# An antibody Fv against a helix-turn-helix transcriptional regulator from Actinomycetes

Target, a helix-turn-helix transcriptional regulator from Actinomycetes (the sequence may be one domain of it): MRLSQTETWLPQPDLARVDVGTVLQALSDPVRLRIVRLLDATGEGSCTTLDVPVKHSTVSHHLRTLRESGVLATRLVGNTRLSRLRKDELERRFPGLLTSVLAATPPVATPEPA

Starting design, an antibody Fv with its VH and VL chains, each numbered sequentially from its first residue: VH: EVQLQESGPSLVKPSQTLSLTCSVTGDSITNEYWSWIRKFPGNKLEYMGYIGLSGRTYYHPSLKSRISITRDTSKNQYYLQLNSVTTEDTATYYCARLGQEYWGQGTSVTVSS VL: DIVLTQSPATLSVTPGDSVSLSCRASQSVSNYLHWYQQKSHESPRLLIKYTSQSLSGIPSRFSGSGSGTDFTLSINSVETEDFGMYFCQQSYSGPYTFGGGTKLEIK

A model of the two together, with the target as the first chain:
């Protein structure tokens, strides 16, 4: 008898083997930082639901970059890829890193004063 | 410098649509994400949803069948519509920038016949 | 949804007292827990992000601690301007949820 719903997780690195520089490089791009902010605010997202000012294929590439650096995990539900931040694992490996980045002033899209 | 101001009716009858406006000054609504939050009698807060840079929306799952958030970029305003209201929708409604560092003053809405 | 339970519901104190407000989550929220203050007829004001991170312009008498499911907002030497409602909010998993609040009032 088959269970009704199956989740499959895409490959992601063991954070014990990830250097902090790899994570910082992944977070340095303005679009990826915005994606991370949105995932923190909403919990999950896909290339079609994350509202960033680039094409869906570009969002998908950024999500892959974030996944391969250890910042997020992606699960398959049917044909949909849903990404979420690896919040617990990042806090264990790099205490305070992600939350300090999230708490900081947005790095790129801050409007100039009128 | 960013300011948000809610406006709309303070009284709505059951089964009608609640419609609210948030007027934003000091920032363009196309540059950020803009949300609606409500506070019920008894001080319970509920996050309702947001509208983003391209006009895409996110809605709390419990509201998804009844809620619509839209915007008019030429007026720098965004809107809440909540369909088929009941007395349980009586609350103070806030507009806020996502991240909740800028809030409007709130507008009290009573749903009553 | 992650339920946040705040206690006590009301805390009556004299200015100068030091107090602690509790927020308990129904499941782990890691350090993704935030604290707001709301005074009568005002909008909420963010006090503490991510359990313990201070914000510019917030008095140093406010501090946060905890992790996982148990969180505390501490106010060292309460001032008359501090009376009002205090809410916790989690950003660990969507949707966002808020606690029911603690009223801090003058004794």
């Amino acid at each position: 008898m088959r269970l009704s719903q199956t989740e499959t997780w895409l490959p992601q690195p063991d954070l014990a083997r990830v250097d902090v520089g790899t994570v910082l490089q992944a977070l340095s791009d303005p679009v990826r930082l915005r994606i991370v902010r949105l995932l923190d605010a909403t919990g999950e997202g896909s290339c079609t639901t994350l509202d960033v000012p680039v094409k869906h294929s570009t969002v998908s590439h950024h999500l892959r970059t974030l996944r391969e650096s250890g910042v997020l995990a992606t699960r398959l539900v049917g044909n949909t890829r849903l990404s979420r931040l690896r919040k617990d694992e990042l806090e264990r490996r790099f205490p305070g890193l992600l939350t300090s980045v999230l708490a900081a002033t947005p790095p790129v899209a801050t409007p100039e004063p009128a | 410098e960013v300011q948000l101001q809610e406006s709309g009716p303070s009284l709505v009858k059951p089964s009608q649509t609640l419609s609210l406006t948030c007027s934003v000054t000091g920032d363009s609504i196309t540059n950020e994400y803009w949300s609606w939050i409500r506070k019920f009698p008894g001080n319970k807060l509920e996050y309702m949803g947001y509208i983003g840079l391209s006009g895409r929306t996110y809605y709390h799952p419990s509201l998804k069948s009844r809620i619509s958030i839209t915007r008019d970029t030429s007026k720098n305003q965004y809107y809440l519509q909540l369909n088929s209201v009941t007395t349980e929708d009586t609350a103070t409604y806030y507009c806020a920038r996502l991240g909740q560092e800028y809030w409007g003053q709130g507008t009290s809405v009573t749903v009553s016949s | 949804d992650i339920v946040l339970t705040q206690s006590p519901a009301t805390l009556s104190v004299t200015p100068g007292d030091s107090v602690s407000l509790s927020c308990r989550a129904s499941q782990s929220v890691s350090n993704y827990l935030h604290w707001y203050q709301q005074k009568s007829h005002e909008s909420p004001r963010l006090l503490i992000k991510y359990t313990s991170q201070s914000l510019s312009g917030i008095p140093s008498r406010f501090s946060g601690s905890g992790s996982g499911t148990d969180f505390t907002l501490s106010i060292n030497s309460v001032e008359t301007e501090d009376f009002g409602m205090y809410f916790c909010q989690q950003s660990y998993s969507g949707p966002y949820t808020f606690g029911g609040g603690t009223k801090l009032e003058i004794k």

The structures here are computed, and the binding verdicts are read from the interfaces in those predicted structures; nothing has been measured.

1. The first variant carries VH Y33R, VH Y58F and VL Y32D. In the starting design, VH Tyr33 packs on the target's Leu38 and Asp51, and its side chain hydrogen-bonds to the backbone of Asp51. VH Tyr58 has no steady contact with the target. VL Tyr32 packs on the target's Asp40, Lys87 and Thr99. The triple variant of the binder is predicted to lose affinity, by a wide margin, so the starting design remains the running best. The model does not place the variant with confidence, and its new contacts cannot be read. One likely factor is VL Y32D, which swaps a broad aromatic ring for a small charged group.

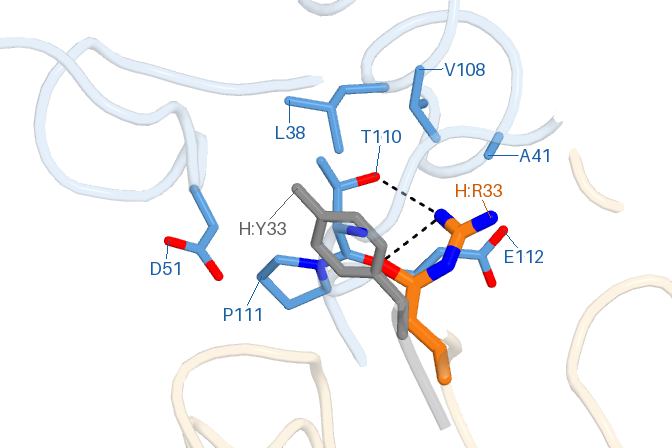
VH Y33R near the target's Leu38, Ala41 and Asp51, with the old side chain in gray, the new one in orange and the target's residues in blue. Each close-up shows one of several predicted models, with close polar atoms joined by dashes; the discussion ignores those that don't recur across predictions.

2. This variant stays on VL, with Y50S, Q53Y and S93Q. VL Tyr50 hydrogen-bonds to the target's Asp40 and packs on its Thr99, Leu102 and Ala103. VL Gln53 only grazes Thr99, Ser100 and Ala103 of the target, and VL Ser93 has no lasting contact. Following these mutations, the binder–target complex is predicted to show strongly impaired binding, and none of them is kept. The modelled pose is too uncertain to show what the new side chains do. Serine is probably too small to cover the target surface that the tyrosine ring covers, though the three changes are not separated.

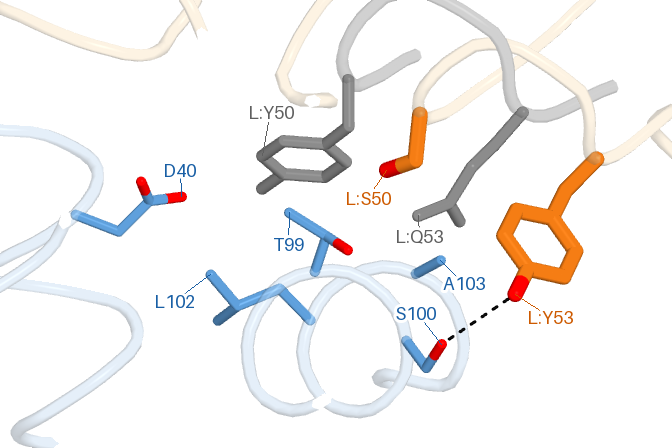
VL Y50S and Q53Y beside the target's Asp40, Thr99, Leu102 and Ala103.

3. Here VH Y33L is paired with VL S91Y. VH Tyr33 still has its packing on the target's Leu38 and Asp51 and its side-chain hydrogen bond to the Asp51 backbone. VL Ser91 uses its own backbone to hydrogen-bond to the target's Lys87. Once the pair is introduced, the binder becomes, by prediction, a much weaker binder, and the running best is unchanged. No trustworthy set of new contacts comes out of the model. A tyrosine at VL 91 may be too bulky for a position that works through its backbone, but VH Y33L could equally be to blame.

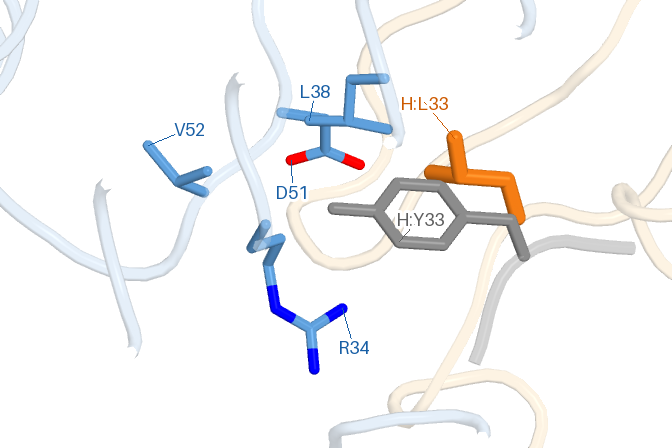
VH Y33L facing the target's Arg34, Leu38, Asp51 and Val52.

4. Position 50 changes in both chains: VH Y50L and VL Y50P. VH Tyr50 packs on the target's Thr42. VL Tyr50 hydrogen-bonds to Asp40 and packs on Thr99, Leu102 and Ala103, all in the target. Binding of the binder after this double change is predicted to be far worse than that of the running best, which carries on as before. The variant's placement is doubtful, so its contacts stay unknown. Proline has neither the ring nor the hydroxyl of VL Tyr50, which plausibly costs both the packing and the hydrogen bond.

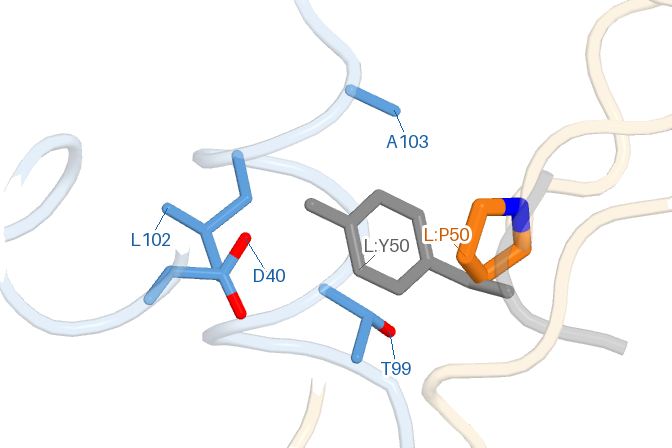
VL Y50P, laid onto the earlier design's pose, with the target's Asp40, Thr99, Leu102 and Ala103.

5. Three VH mutations come together: Y33H, L53N and R56H. VH Tyr33 has the contacts already described with the target's Leu38 and Asp51. VH Leu53 packs on the target's Pro53 and makes a backbone hydrogen bond to its Asp51. VH Arg56 packs on Asp51 and hydrogen-bonds to His56 of the target. After these changes, the binder is predicted to hold on to the target more loosely than the running best does, so all three are set aside. Where the new side chains settle is unclear. Histidine carries less reliable positive charge than arginine, which may matter beside the target's acidic Asp51.

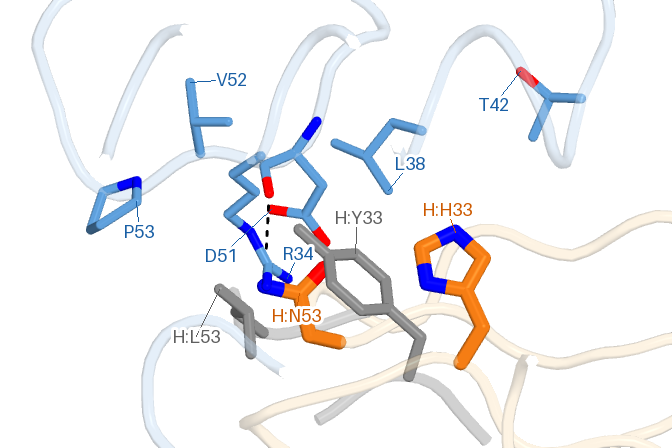
VH Y33H and L53N near the target's Arg34, Leu38, Asp51 and Pro53.

6. This variant combines VH N31P with VH L98Y. VH Asn31 makes only slight contact with the target's Arg34, while VH Leu98 packs on its Ala41. Looking at the pair, the predicted binding verdict is unfavorable, and the starting design is still the one to build on. The computed complex gives no dependable view of either new residue. Tyrosine is much larger than leucine and may crowd the surface around the target's small Ala41, although the proline could also contribute.

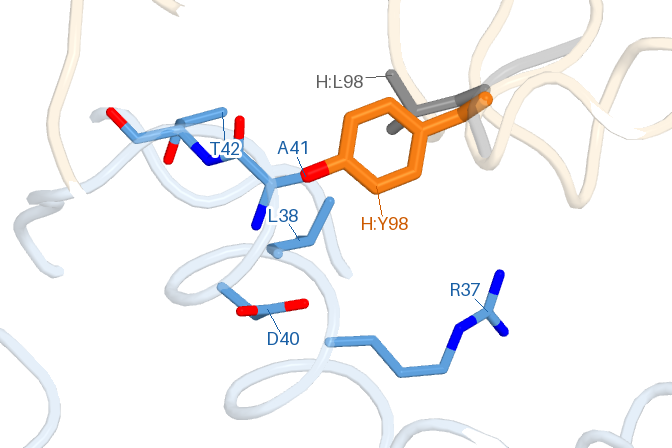
VH L98Y, laid onto the earlier design's pose, beside the target's Leu38, Ala41 and Thr42.

7. VH Y50H and VH L98I are made together. VH Tyr50 packs on the target's Thr42, and VH Leu98 on the neighboring Ala41. The double variant of the binder is predicted to lose affinity, and neither mutation is carried forward. Its interface is modelled too loosely to list new contacts. Histidine has a smaller, more polar ring than tyrosine, so it may pack less well here; the result does not separate that effect from the leucine-to-isoleucine swap.

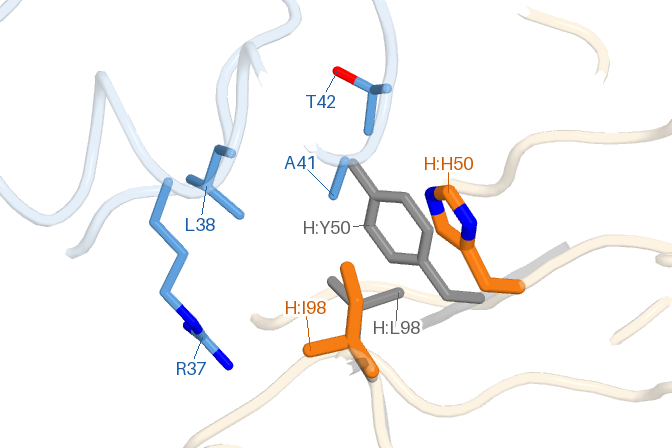
VH Y50H and L98I near the target's Arg37, Leu38, Ala41 and Thr42.

8. VH N31R is joined by VH Y33D. VH Asn31 barely reaches the target's Arg34, and VH Tyr33 packs on Leu38 and Asp51 of the target, with its side chain hydrogen-bonded to the Asp51 backbone. Following these mutations, the binder–target complex is predicted to show improved binding, and both enter the running best. VH Asp33 now forms a salt bridge with the target's Arg34, while VH Arg31 has no steady contact. VL Tyr96 also gains a hydrogen bond to the target's Lys87. The new charge pairing probably helps, even though VH Asp33 sits close to the target's like-charged Asp51.

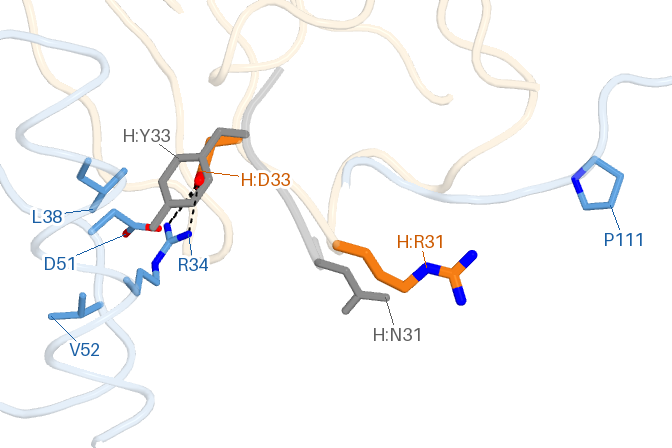
VH N31R and Y33D near the target's Arg34, Leu38 and Asp51.

9. On the updated design, VL S30H and VL Y50L are tried together. VL Ser30 lightly touches the target's Asp88 and Glu91. VL Tyr50 keeps its hydrogen bond to Asp40 and its packing on Thr99, Leu102 and Ala103 of the target. Once both are introduced, the binder becomes a much weaker binder by prediction, and the running best keeps its serine and tyrosine. The variant's contacts cannot be assigned with confidence. Leucine can still pack, but it cannot replace the hydroxyl's hydrogen bond to the target's Asp40, which may be part of the loss.

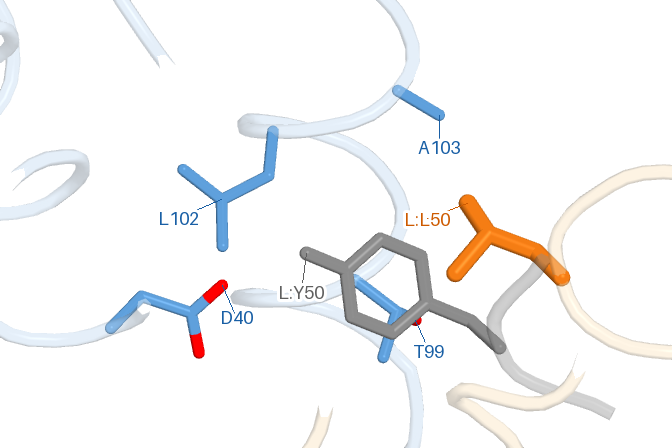
VL Y50L beside the target's Asp40, Thr99, Leu102 and Ala103.

10. VH L98I returns, now with VL S30D. VH Leu98 packs on the target's Ala41, and VL Ser30 sits lightly against its Asp88 and Glu91. Binding of the binder after this pair is predicted to be far worse than that of the running best, which is left as it was. The model offers no firm pose to inspect. A likely contributor is VL S30D, which brings a negative charge toward two acidic target residues, where repulsion is expected.

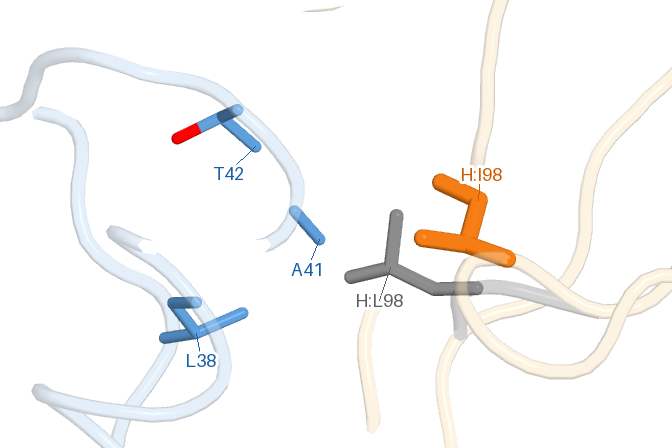
VH L98I with the target's Leu38, Ala41 and Thr42.

11. The next variant holds VH G99A, VL Y50Q and VL Y96I. VH Gly99 has no steady target contact, and VL Tyr50 has the same contacts as before. VL Tyr96 packs on the target's Ala41, and its side chain hydrogen-bonds to Lys87 and to the backbone of Asp40 and Gly43. After these changes, the binder is predicted to hold on to the target far more loosely than the running best does, and all three are discarded. The new contacts remain unresolved. Isoleucine at VL 96 cannot make the hydrogen bonds of tyrosine, a plausible cost that comes mixed with the loss of VL Tyr50.

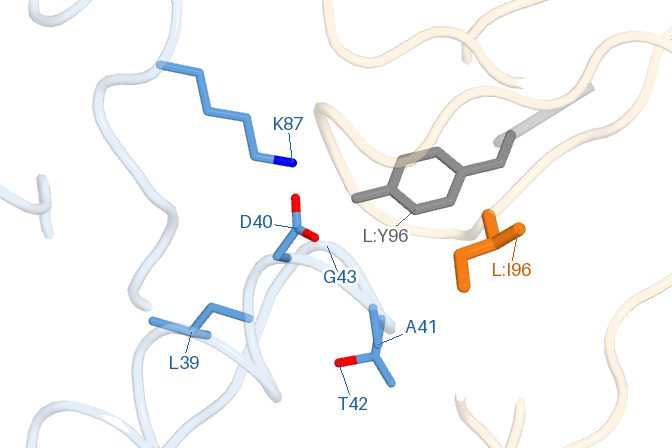
VL Y96I near the target's Asp40, Ala41, Gly43 and Lys87.

12. VH E101L, VL S30N and VL S91Y are combined. VH Glu101 makes no steady contact with the target. VL Ser30 grazes its Asp88 and Glu91, and the backbone of VL Ser91 hydrogen-bonds to its Lys87. Looking at the three together, the predicted binding verdict is strongly unfavorable, and the running best does not change. Again the pose is too uncertain to interpret residue by residue. The bulk of tyrosine at VL 91 may disturb that backbone hydrogen bond, as it may have in the earlier variant that carried it.

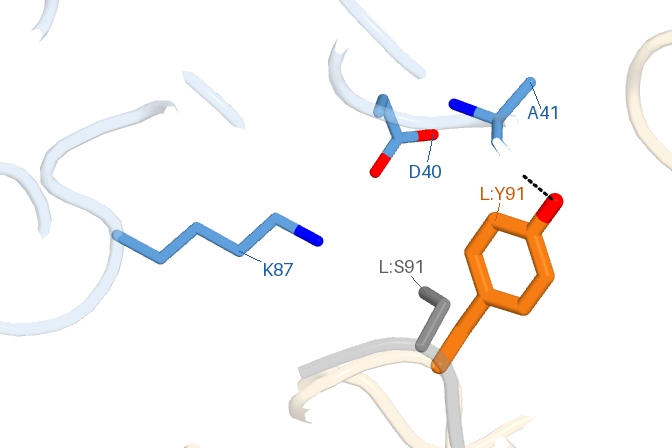
VL S91Y near the target's Asp40, Ala41 and Lys87.

13. Attention returns to VH, with L53A and R56Q. In the running best, VH Leu53 packs on the target's Arg34 and makes a backbone hydrogen bond to Asp51. VH Arg56 packs on Asp51, and its side chain hydrogen-bonds to the backbone of the target's Leu50. The double variant of the binder is predicted to lose a great deal of affinity, so leucine and arginine stay. The model cannot say with any assurance where the replacements go. Glutamine lacks arginine's positive charge, which probably suits the target's Asp51, while alanine offers less packing surface; the two effects are not separated.

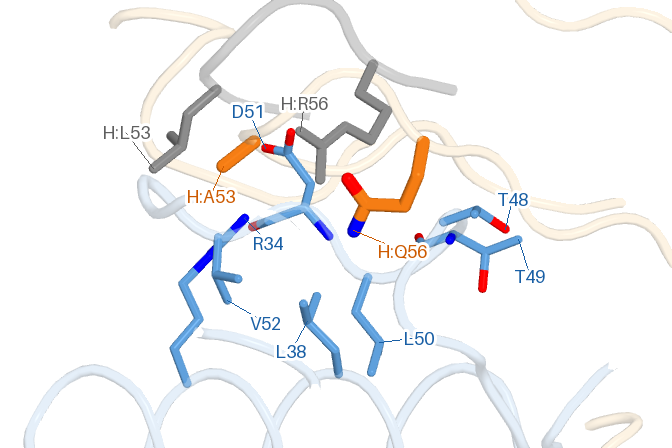
VH L53A and R56Q, laid onto the earlier design's pose, near the target's Arg34, Leu50 and Asp51.

14. VH E32G, VH L53Y and VH S54L are introduced together. VH Glu32 merely brushes the target's Val108. VH Leu53 packs on Arg34, and its backbone hydrogen-bonds to Asp51. VH Ser54 hydrogen-bonds to Asp51 through both backbone and side chain. Following these mutations, the binder–target complex is predicted to show improved binding, and all three join the running best. VH Tyr53 keeps the backbone hydrogen bond and packs on the target's Arg34, Thr110 and Pro111. VH Leu54 gives up the side-chain hydrogen bond but packs on Asp51, Val52 and Pro53, while VH Gly32 just touches Thr110. The larger packing surface probably outweighs the lost polar contact.

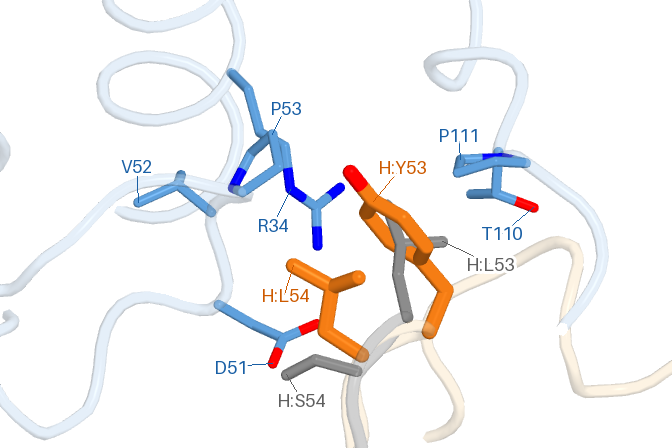
VH L53Y and S54L beside the target's Arg34, Asp51, Pro53 and Pro111.

15. VH Y50F is paired with VL Q53I. VH Tyr50 now packs on the target's Leu38 and Thr42, with its side chain hydrogen-bonded to the Thr49 backbone. VL Gln53 skims Thr99, Ser100 and Ala103. Once the pair is introduced, the binder is predicted to become a tighter binder, and both mutations are kept. VH Phe50 packs on Leu38, Ala41 and Thr42, and VL Ile53 packs on Ala103. VH Gly55 gains a backbone hydrogen bond to Asp51, and the VH Arg56 side chain gains one to the Thr48 backbone, while VL Tyr96 loses its bond to Lys87. Two less polar side chains appear to suit these patches, though their shares are unknown.

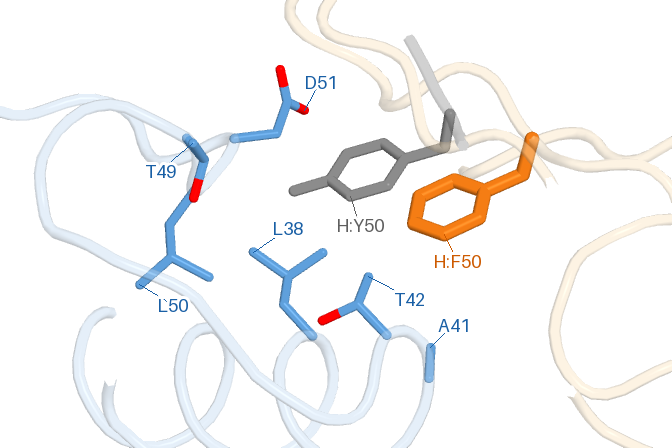
VH Y50F near the target's Leu38, Ala41, Thr42 and Thr49.

16. VH F50Y reverses one recent change and arrives with VH L98I and VH G99I. VH Phe50 packs on the target's Leu38, Ala41 and Thr42; VH Leu98 scarcely meets Ala41, and VH Gly99 has no steady contact. Binding of the binder after these changes is predicted to be on par with that of the running best, which is retained. VH Tyr50 packs on Leu38 and Asp51 and hydrogen-bonds to the backbone of Thr49 and Asp51. VH Ile98 packs on Ala41, and VH Ile99 on Arg37, Leu38 and Pro106. VH Arg56 trades its hydrogen bonds to the Thr48 and Leu50 backbones for one to Val52, and VH Gly55 loses its bond to Asp51. Gains and losses seem to cancel.

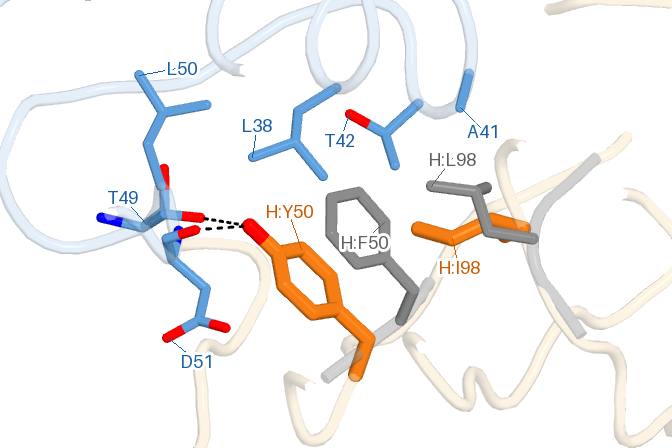
VH F50Y and L98I, with the old binder laid onto the new pose, near the target's Leu38, Ala41, Thr49 and Asp51.

17. VH L98I is tried with VL N31S. VH Leu98 has only marginal contact with the target's Ala41, while VL Asn31 hydrogen-bonds to its Glu91. After this pair of mutations, the binder is predicted to hold on to the target about as tightly as the running best does, and the running best is not replaced. VH Ile98 makes no steady contact, and VL Ser31 only skims Glu91 and Thr99. The hydrogen bond from VL Asn31 therefore seems to add little in this model.

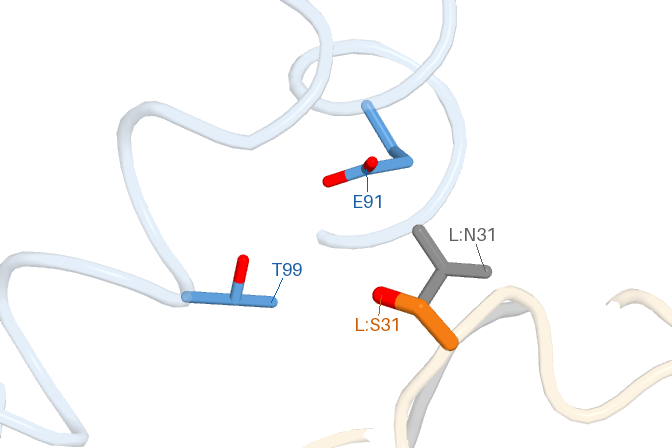
VL N31S beside the target's Glu91 and Thr99.

18. VH F50Y appears again, this time with VL T51V. VH Phe50 packs on the target's Leu38, Ala41 and Thr42, and VL Thr51 has no steady contact. Looking at this pair, the predicted binding verdict is unfavorable, and the running best keeps phenylalanine and threonine. VH Tyr50 packs on Leu38 and Thr42 and hydrogen-bonds to the Thr49 backbone, but its packing on Ala41 is gone. VL Val51 touches nothing steadily. VH Arg56 swaps the Thr48 backbone for that of Val52, and VL Tyr96 regains its hydrogen bond to Lys87. The contacts do not fully explain the loss; the missing packing on Ala41 may be part of it.

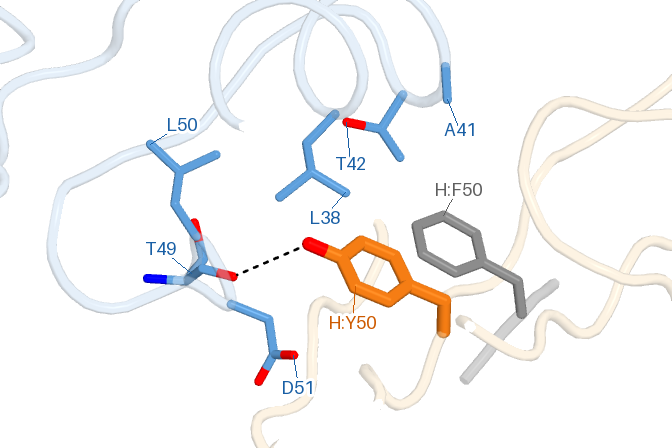
VH F50Y near the target's Leu38, Ala41, Thr42 and Thr49.

The overall best is the design reached with VH Y50F and VL Q53I. Relative to the start it carries VH N31R, E32G, Y33D, Y50F, L53Y and S54L, and VL Q53I. It is predicted to bind far better than the starting design, and its interface is modelled with moderate confidence.

Final design: VH: EVQLQESGPSLVKPSQTLSLTCSVTGDSITRGDWSWIRKFPGNKLEYMGFIGYLGRTYYHPSLKSRISITRDTSKNQYYLQLNSVTTEDTATYYCARLGQEYWGQGTSVTVSS VL: DIVLTQSPATLSVTPGDSVSLSCRASQSVSNYLHWYQQKSHESPRLLIKYTSISLSGIPSRFSGSGSGTDFTLSINSVETEDFGMYFCQQSYSGPYTFGGGTKLEIK

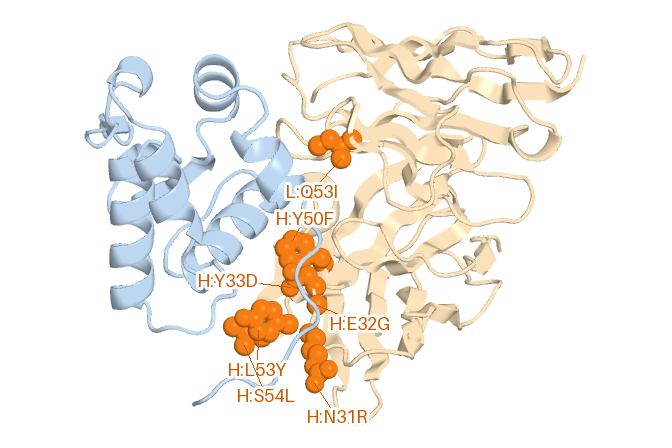
The whole final complex, with the target in pale blue, the binder in pale orange and the side chains that differ from the start as orange spheres.

What this target wants from a binder, as far as the predictions go, is a VH that combines well-placed charge with greasy packing, and a VL that keeps its tyrosines. At VH 33 they favor aspartate, which can pair with the target's Arg34; arginine, leucine and histidine all sit in losing variants. At VH 50 they lean toward phenylalanine against Leu38, Ala41 and Thr42. Leucine and histidine do poorly in company, and tyrosine ranges from equal to worse depending on its partners. Around the target's Asp51 to Pro53, the predictions favor tyrosine at VH 53 and leucine at VH 54, with arginine kept at VH 56.

On VL, Tyr50 is the clearest position to leave alone: serine, proline, leucine and glutamine all accompany large predicted losses. Tyr32 and Tyr96 also look worth keeping, on thinner evidence. Isoleucine at VL 53 is favored for its packing on Ala103. VL 91 seems to need a small residue, since both variants with tyrosine there fall far behind. Extra negative charge at VL 30, near Asp88 and Glu91, is best avoided. VH 98 tolerates leucine or isoleucine in the later design, and VL 31 accepts serine. Most of these mutations were tried in groups, so single changes at VH 33, VH 53 and VH 54 would show which of them carry the predicted gain.